# Shaping a minibinder for a ragweed protein

The target is the plant O-methyltransferase dimerisation domain-containing protein from Ambrosia artemisiifolia.

Target sequence: MLDSREEHFNHAMELVTSVALPMVLLSAIKLKVLETIAKAGPDAQLTAHEIASRLSISNQNAPNMLDRMLRLLASHSIVTCSQQDHESTPVRVYGLAPVATHFIPNEDGASLGALLEMHLDKTVFDHTW

Starting binder: SEVLDALETVVDAPILETFVEAGDPSDVDPDELERAIERKVRRMVRRYEESGVDVDPDDVEELLEDARDEIEDFANN

Structure prediction before any mutation:
């Protein structure tokens, strides 16, 4: 049984970290992270390294940076996260949660991503870079 | 901790986005990017502290040093 103080603290921390979520989600959309997972198939699960490779990002720190972004998205149910063994070492793999489809642009570039960007520009003190 | 994880992500996202959008690393002003990240991190730390969440100042300085190193790594790649 969790201590009620611990449960309340965890909830408070989720509220506090939610300030970062809109910004991180917008960056993931602009980097085409969600689109990349979608293009790998409807049930695709990719490591951060595989996503970086598909995006042609050659910097060797990029997979770790993407992994941190994806963990934040997973903690808010934007993506799924599970473990896969690679050469006997567990690695995280990420897939799309159902809500993610609303943030992948269609042929006309339409998605909730544009609404998110407009909202951050007008009402949130944090903005896109 | 979840706070530090969130702060690390707030550092990582603009670095990745900036260098990927620029394409050519020489088009990025690394000092301006570092200053922009520092301002955002310190603003978020201030908000955490106002909400009663203590953030270890040594962890914040380590985070900003790591951000500088990551920016330099991207700029030299």
């Amino acid at each position: 049984m969790l201590d009620s103080r611990e449960e309340h603290f965890n909830h408070a921390m989720e509220l506090v970290t939610s300030v970062a979520l809109p910004m991180v989600l917008l960056s993931a959309i602009k980097l085409k992270v969600l689109e990349t997972i979608a293009k790998a198939g409807p049930d695709a699960q990719l490591t951060a390294h595989e996503i970086a490779s598909r995006l042609s990002i050659s910097n060797q720190n990029a997979p770790n940076m993407l992994d941190r972004m994806l963990r934040l998205l997973a903690s808010h149910s934007i993506v799924t996260c599970s473990q896969q063994d690679h050469e006997s070492t567990p690695v995280r793999v990420y897939g799309l949660a159902p809500v993610a489809t609303h943030f992948i642009p269609n042929e006309d570039g339409a998605s909730l991503g544009a609404l998110l960007e407009m909202h951050l520009d007008k009402t949130v003190f944090d903005h896109t870079w | 901790s979840e706070v530090l994880d969130a702060l690390e992500t707030v550092v990582d996202a603009p670095i990745l986005e900036t260098f990927v959008e620029a394409g050519d690393p020489s088009d990025v002003d690394p000092d301006e990017l570092e200053r922009a990240i520092e301002r955002k991190v310190r603003r978020m730390v201030r908000r955490y502290e106002e909400s009663g969440v203590d953030v270890d100042p040594d962890d914040v300085e380590e985070l900003l040093e790591d951000a500088r190193d990551e920016i330099e790594d991207f700029a030299n790649n």

All structures and binding outcomes here are computed predictions, with no measurements behind them.

## 1. R47E/V53I

Q: Weaker or stronger: the binder with R47E/V53I?

A: Stronger than the starting design, by prediction, so both mutations are carried forward. On binder helix 2, R47 rests against target V19, which E47 only grazes. Binder loop residue V53 has no stable contact, while the longer I53 just reaches target V16. These faint contacts do not explain the gain, and neither mutation can be credited alone.

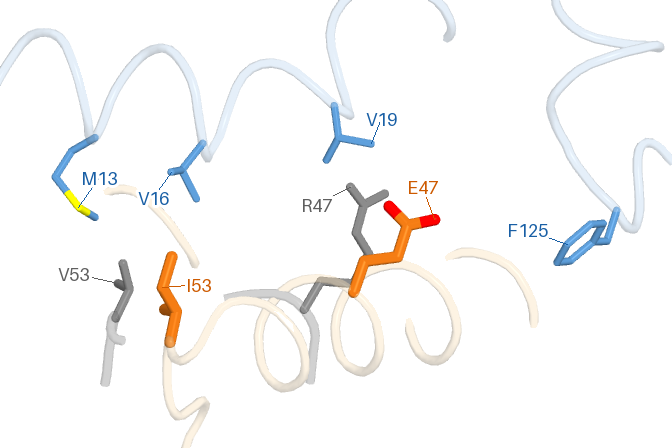
R47E and V53I near target V16 and V19, with old side chains gray, new ones orange and target residues blue. Throughout, dashed lines are the polar contacts of just the one model drawn; only those that persist from model to model count as bonds in the text.

## 2. L16I/V20I

Q: Does L16I/V20I reduce the binder's affinity for the target?

A: Yes, predicted affinity falls sharply, and the pair is dropped. On binder helix 1, L16 nestles among target L31, A62, M65 and L66, whereas I16 loses A62. Binder I20 meets target L31 and I57 just as V20 does. Isoleucine branches closer to the backbone than leucine and may fit position 16 poorly, though V20I could share the blame.

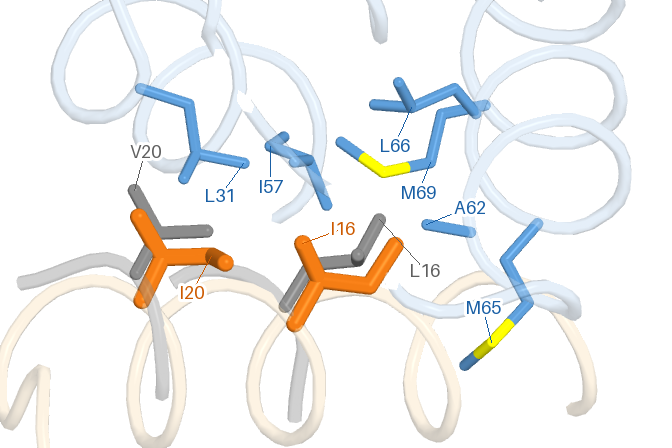
L16I and V20I beside target L31, I57, A62, M65 and L66.

## 3. A13S/Y48H

Q: What is your best estimate: does A13S/Y48H strengthen, weaken or preserve binding?

A: It weakens binding greatly, by this estimate, and is not kept. Beforehand, A13 on binder helix 1 touches target M69, and Y48 on helix 2 covers target V16, T17 and V19. The variant cannot be placed reliably, so its contacts are unknown. Either mutation could deprive a largely nonpolar patch of a suitable partner.

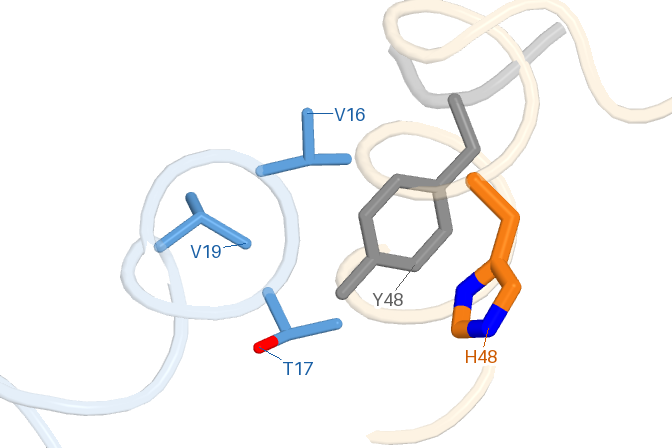
Y48H, laid onto the earlier design's pose, beside target V16, T17 and V19.

## 4. E2W/E8F

Q: Would E2W/E8F be preferred over the best design so far for engaging the target?

A: No, the best design so far is predicted to bind better and stays. On binder helix 1, E2 skims target M13 and T17, while W2 settles against M13. Binder E8 lies along target R68 and forms a salt bridge with it; F8 keeps the contact without the charge pairing. This design alone cannot separate the two effects.

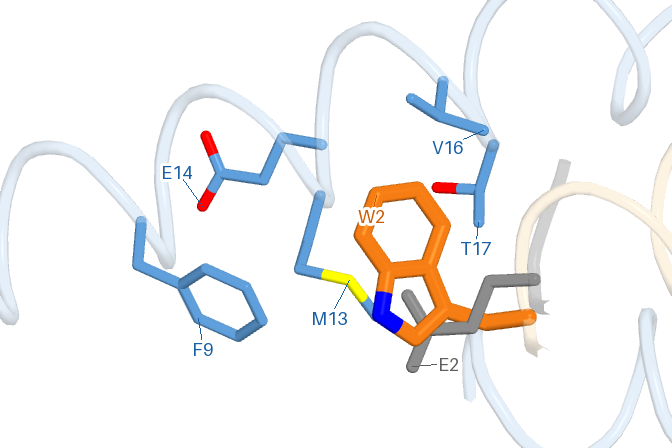
E2W near target M13 and T17.

## 5. L16F/K40R

Q: Should L16F/K40R be considered a gain-of-binding variant?

A: No, it suffers a large predicted loss and is discarded. Binder L16 occupies the pocket of target L31, A62, M65 and L66, and K40 on binder helix 2 lies against target M23 and W129. The variant has no trustworthy bound structure. Phenylalanine may be too bulky for the pocket, but K40R could also contribute.

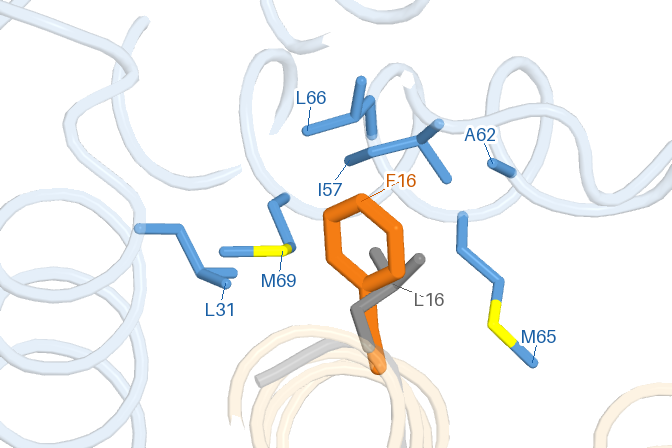
L16F among target L31, A62, M65 and L66.

## 6. E2W

Q: Does the binder with E2W alone still hold onto the target as well as before?

A: Yes, about as well in the model, so the best design so far is unchanged. Tryptophan turns a glancing contact with target M13 into a fuller one, to no clear benefit. This points to E8F as the likely source of the loss in design 4.

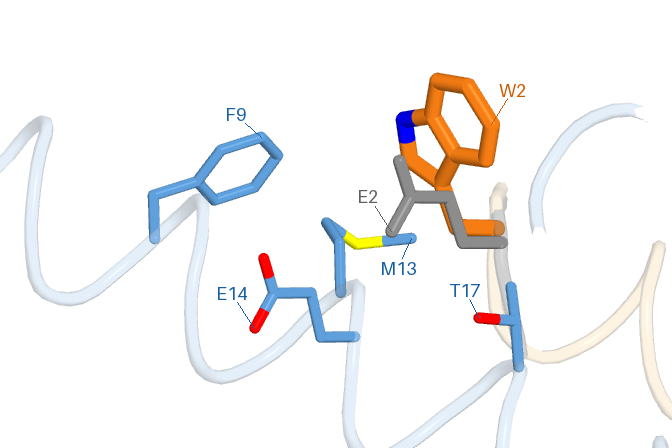
E2W beside target F9, M13, E14 and T17.

## 7. Y48R

Q: Is the binder weaker or stronger with Y48R?

A: Weaker, by prediction, so Y48 stays. The binder's tyrosine lies across target V16, T17 and V19, but arginine only brushes target T17 and S18. A new contact between binder A13 and target V24 does not compensate. The valine-rich patch probably suits a broad aromatic ring better than a flexible, charged chain.

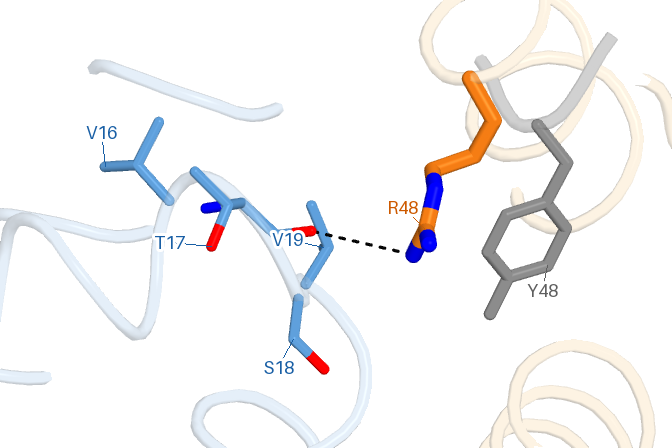
Y48R near target V16, T17, S18 and V19.

## 8. F74N

Q: Does F74N lower affinity for the target?

A: Yes, computed affinity decreases, and F74 is retained. On binder helix 3, its ring leans on target N59 and M65. N74 hydrogen-bonds to N59 but loses M65. Binder E70 also gains a hydrogen bond to target N59, while binder D73 loses its bonds to target N59 and N61. The rearranged polar contacts apparently cannot replace the ring's packing.

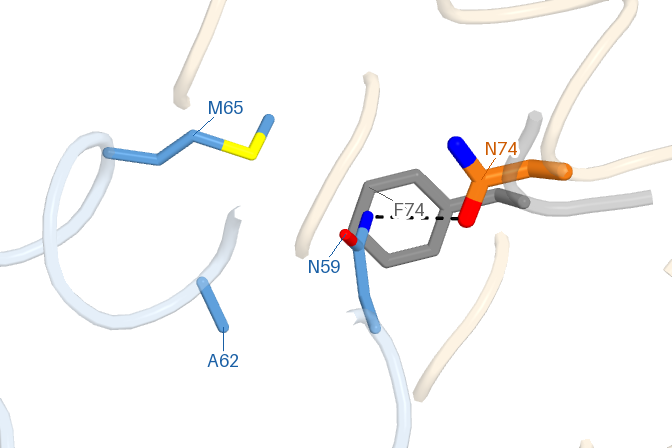
F74N beside target N59, A62 and M65.

## 9. E17I/K40I

Q: Could you estimate whether E17I/K40I strengthens, weakens or preserves binding?

A: It weakens binding, by this prediction, and is set aside. E17 on binder helix 1 makes a hydrogen bond to target S27 and a salt bridge with target K30. I17 can form neither, though it touches target S27, L31 and W129. Binder I40 keeps target M23 but loses W129. Elsewhere, binder T9 gains target V24 and M69, while binder A13 loses M69. The missing polar bonds are a plausible cause, but neither mutation is tested alone.

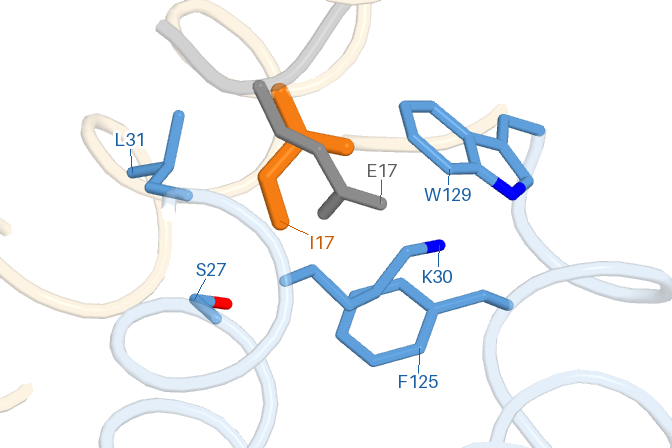
E17I among target S27, K30, L31 and W129.

## 10. R39L

Q: Would the R39L variant be preferred over the best design so far?

A: No, neither is predicted to bind noticeably better, so R39 remains. This arginine on binder helix 2 hardly reaches target T128, and leucine makes no lasting contact. The position seems peripheral.

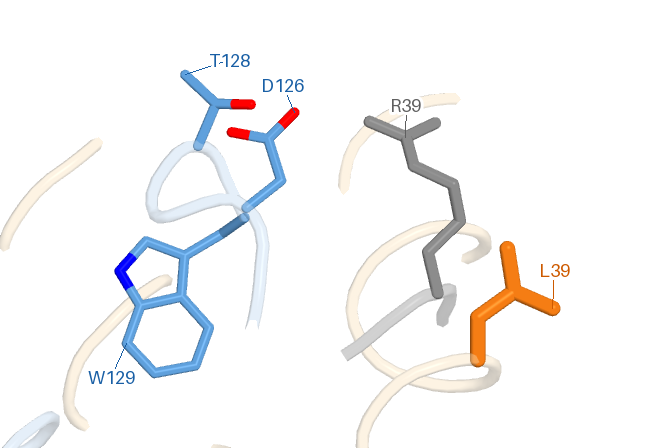
R39L near target D126, T128 and W129.

## 11. V3I

Q: Does V3I count as a gain-of-binding mutation?

A: No, its computed effect is about neutral, and it is not adopted. Near the start of binder helix 1, V3 grazes target T17, while I3 sits against target M13. As with E2W, added contact with M13 seems to bring little.

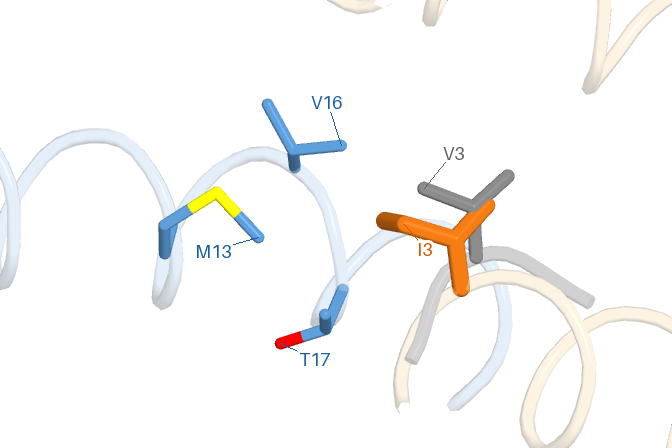
V3I beside target M13, V16 and T17.

## 12. A13L

Q: Does the A13L variant hold onto the target as well as before?

A: No, it is predicted to hold less well, so A13 stays. The binder's alanine touches target M69, and leucine reaches target V24 and S27 too. Binder T9, E17 and E70 gain contacts, but binder I15 loses target M65. More contact need not mean a better fit: the larger side chain may nudge helix 1 out of its preferred position.

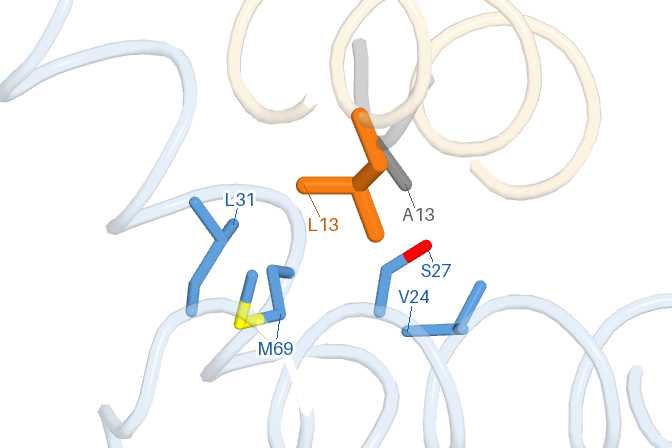
A13L among target V24, S27, L31 and M69.

## 13. R43Q

Q: Weaker or stronger: the binder carrying R43Q?

A: Stronger in the model, and R43Q joins R47E/V53I. On binder helix 2, R43 only skims target V124 and D126, whereas Q43 hydrogen-bonds to the backbone of V124. The shorter, neutral amide may be better placed for this bond, which seems to outweigh the lost contact between binder P14 and target W129.

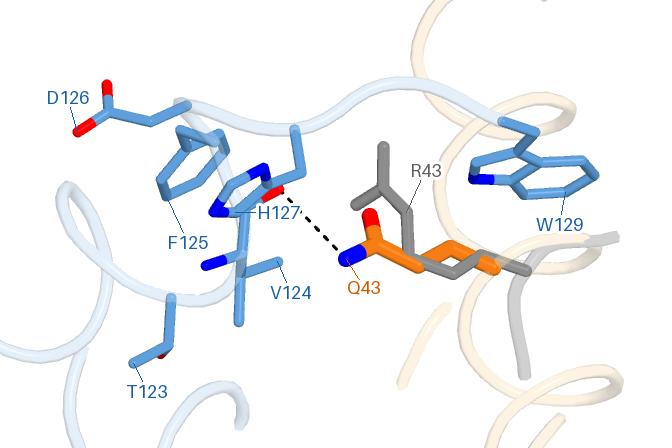
R43Q near target V124, F125 and D126.

## 14. V10I/L16F

Q: Does V10I/L16F reduce the binder's affinity?

A: Yes, expected affinity drops steeply, and neither mutation is kept. On binder helix 1, V10 meets target A20 and M23, while L16 fills its pocket beside target M65 and L66. No dependable placement emerges for the variant. Both designs containing L16F fare very poorly, which casts suspicion on the ring without isolating it.

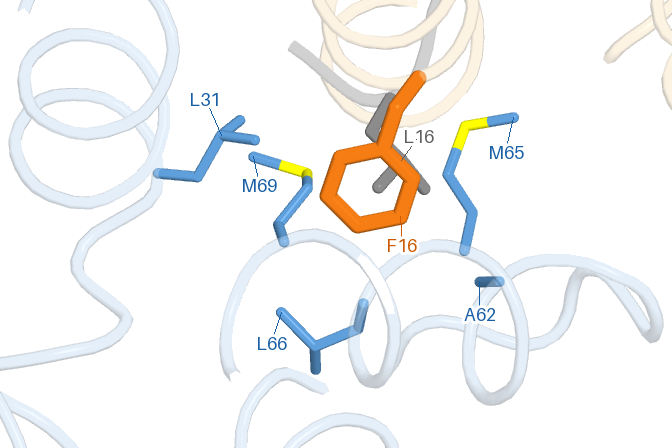
L16F beside target L31, A62, M65, L66 and M69.

## 15. E8Q

Q: By your best estimate, does E8Q strengthen, weaken or preserve binding?

A: It strengthens binding, by this estimate, and is carried forward. In the best design so far, binder E8 rests against target R68 without the salt bridge seen earlier, and Q8 does the same. The contacts leave the gain unexplained. A negative charge appears unnecessary here, so the likely trouble with E8F may lie in its bulk or nonpolar character.

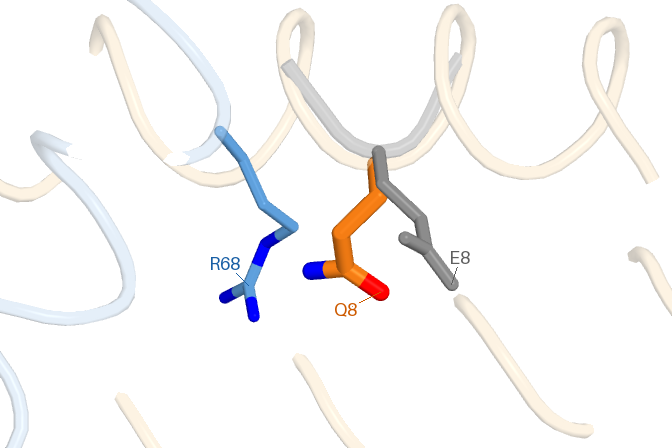
E8Q beside target R68.

## 16. P14M

Q: Would P14M be preferred over the best design so far for engaging the target?

A: Yes, it is predicted to bind better and is kept. P14 on binder helix 1 has no persistent contact, and M14 only brushes target M23. Elsewhere, binder D5 gains a salt bridge with target R68, and binder T9 gains contact with target V24 and M69. Proline interrupts helical hydrogen bonding, so replacing it may let the helix seat more snugly.

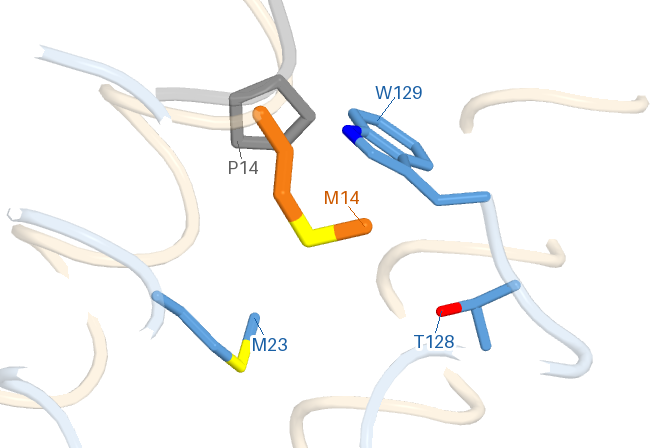
P14M near target M23, T128 and W129.

## The best design and what the target wants

The best design overall carries E8Q/P14M/R43Q/R47E/V53I. It is predicted to bind far better than the starting design, and its interface is modelled with confidence.

Final binder: SEVLDALQTVVDAMILETFVEAGDPSDVDPDELERAIERKVRQMVREYEESGIDVDPDDVEELLEDARDEIEDFANN

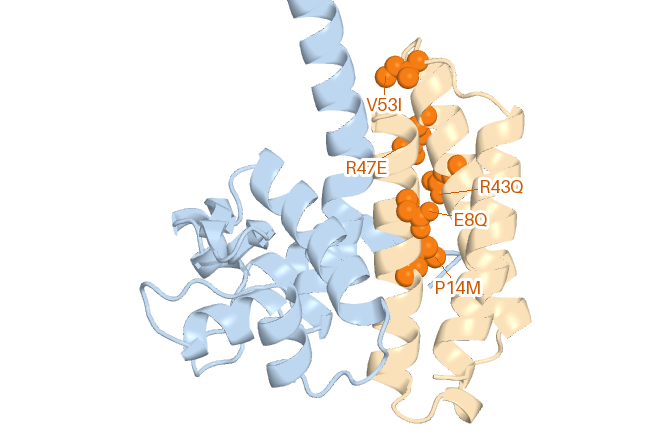
The final complex, with the target pale blue, the binder pale orange and the side chains that differ from the start as orange spheres.

The predictions favor a closely fitting, mostly nonpolar face on binder helix 1. T9, V10, A13, I15, L16 and V20 cover a target surface that includes A20, V24, L31, M65 and M69. Position 13 does better small, and leucine appears best at 16, although every replacement there comes with a second mutation. Polar residues border this face: binder E17 pairs with target S27 and K30, and binder D5 and D12 with target R68. Glutamine is favored at binder position 8, and methionine over proline at 14.

On the other helices, the predictions favor aromatic rings at binder Y48, against target V16 and V19, and at binder F74, against target N59 and M65. They also favor glutamine at binder position 43, though its hydrogen bond is not evident in the final complex, and E47 and I53 as a pair, with I53 now touching target A12.

Extra bulk at binder positions 2 and 3, or leucine at 39, offers little. The predictions argue against enlarging A13, reshaping L16, combining E17I with K40I, or trading the rings at 48 and 74 for polar or charged side chains.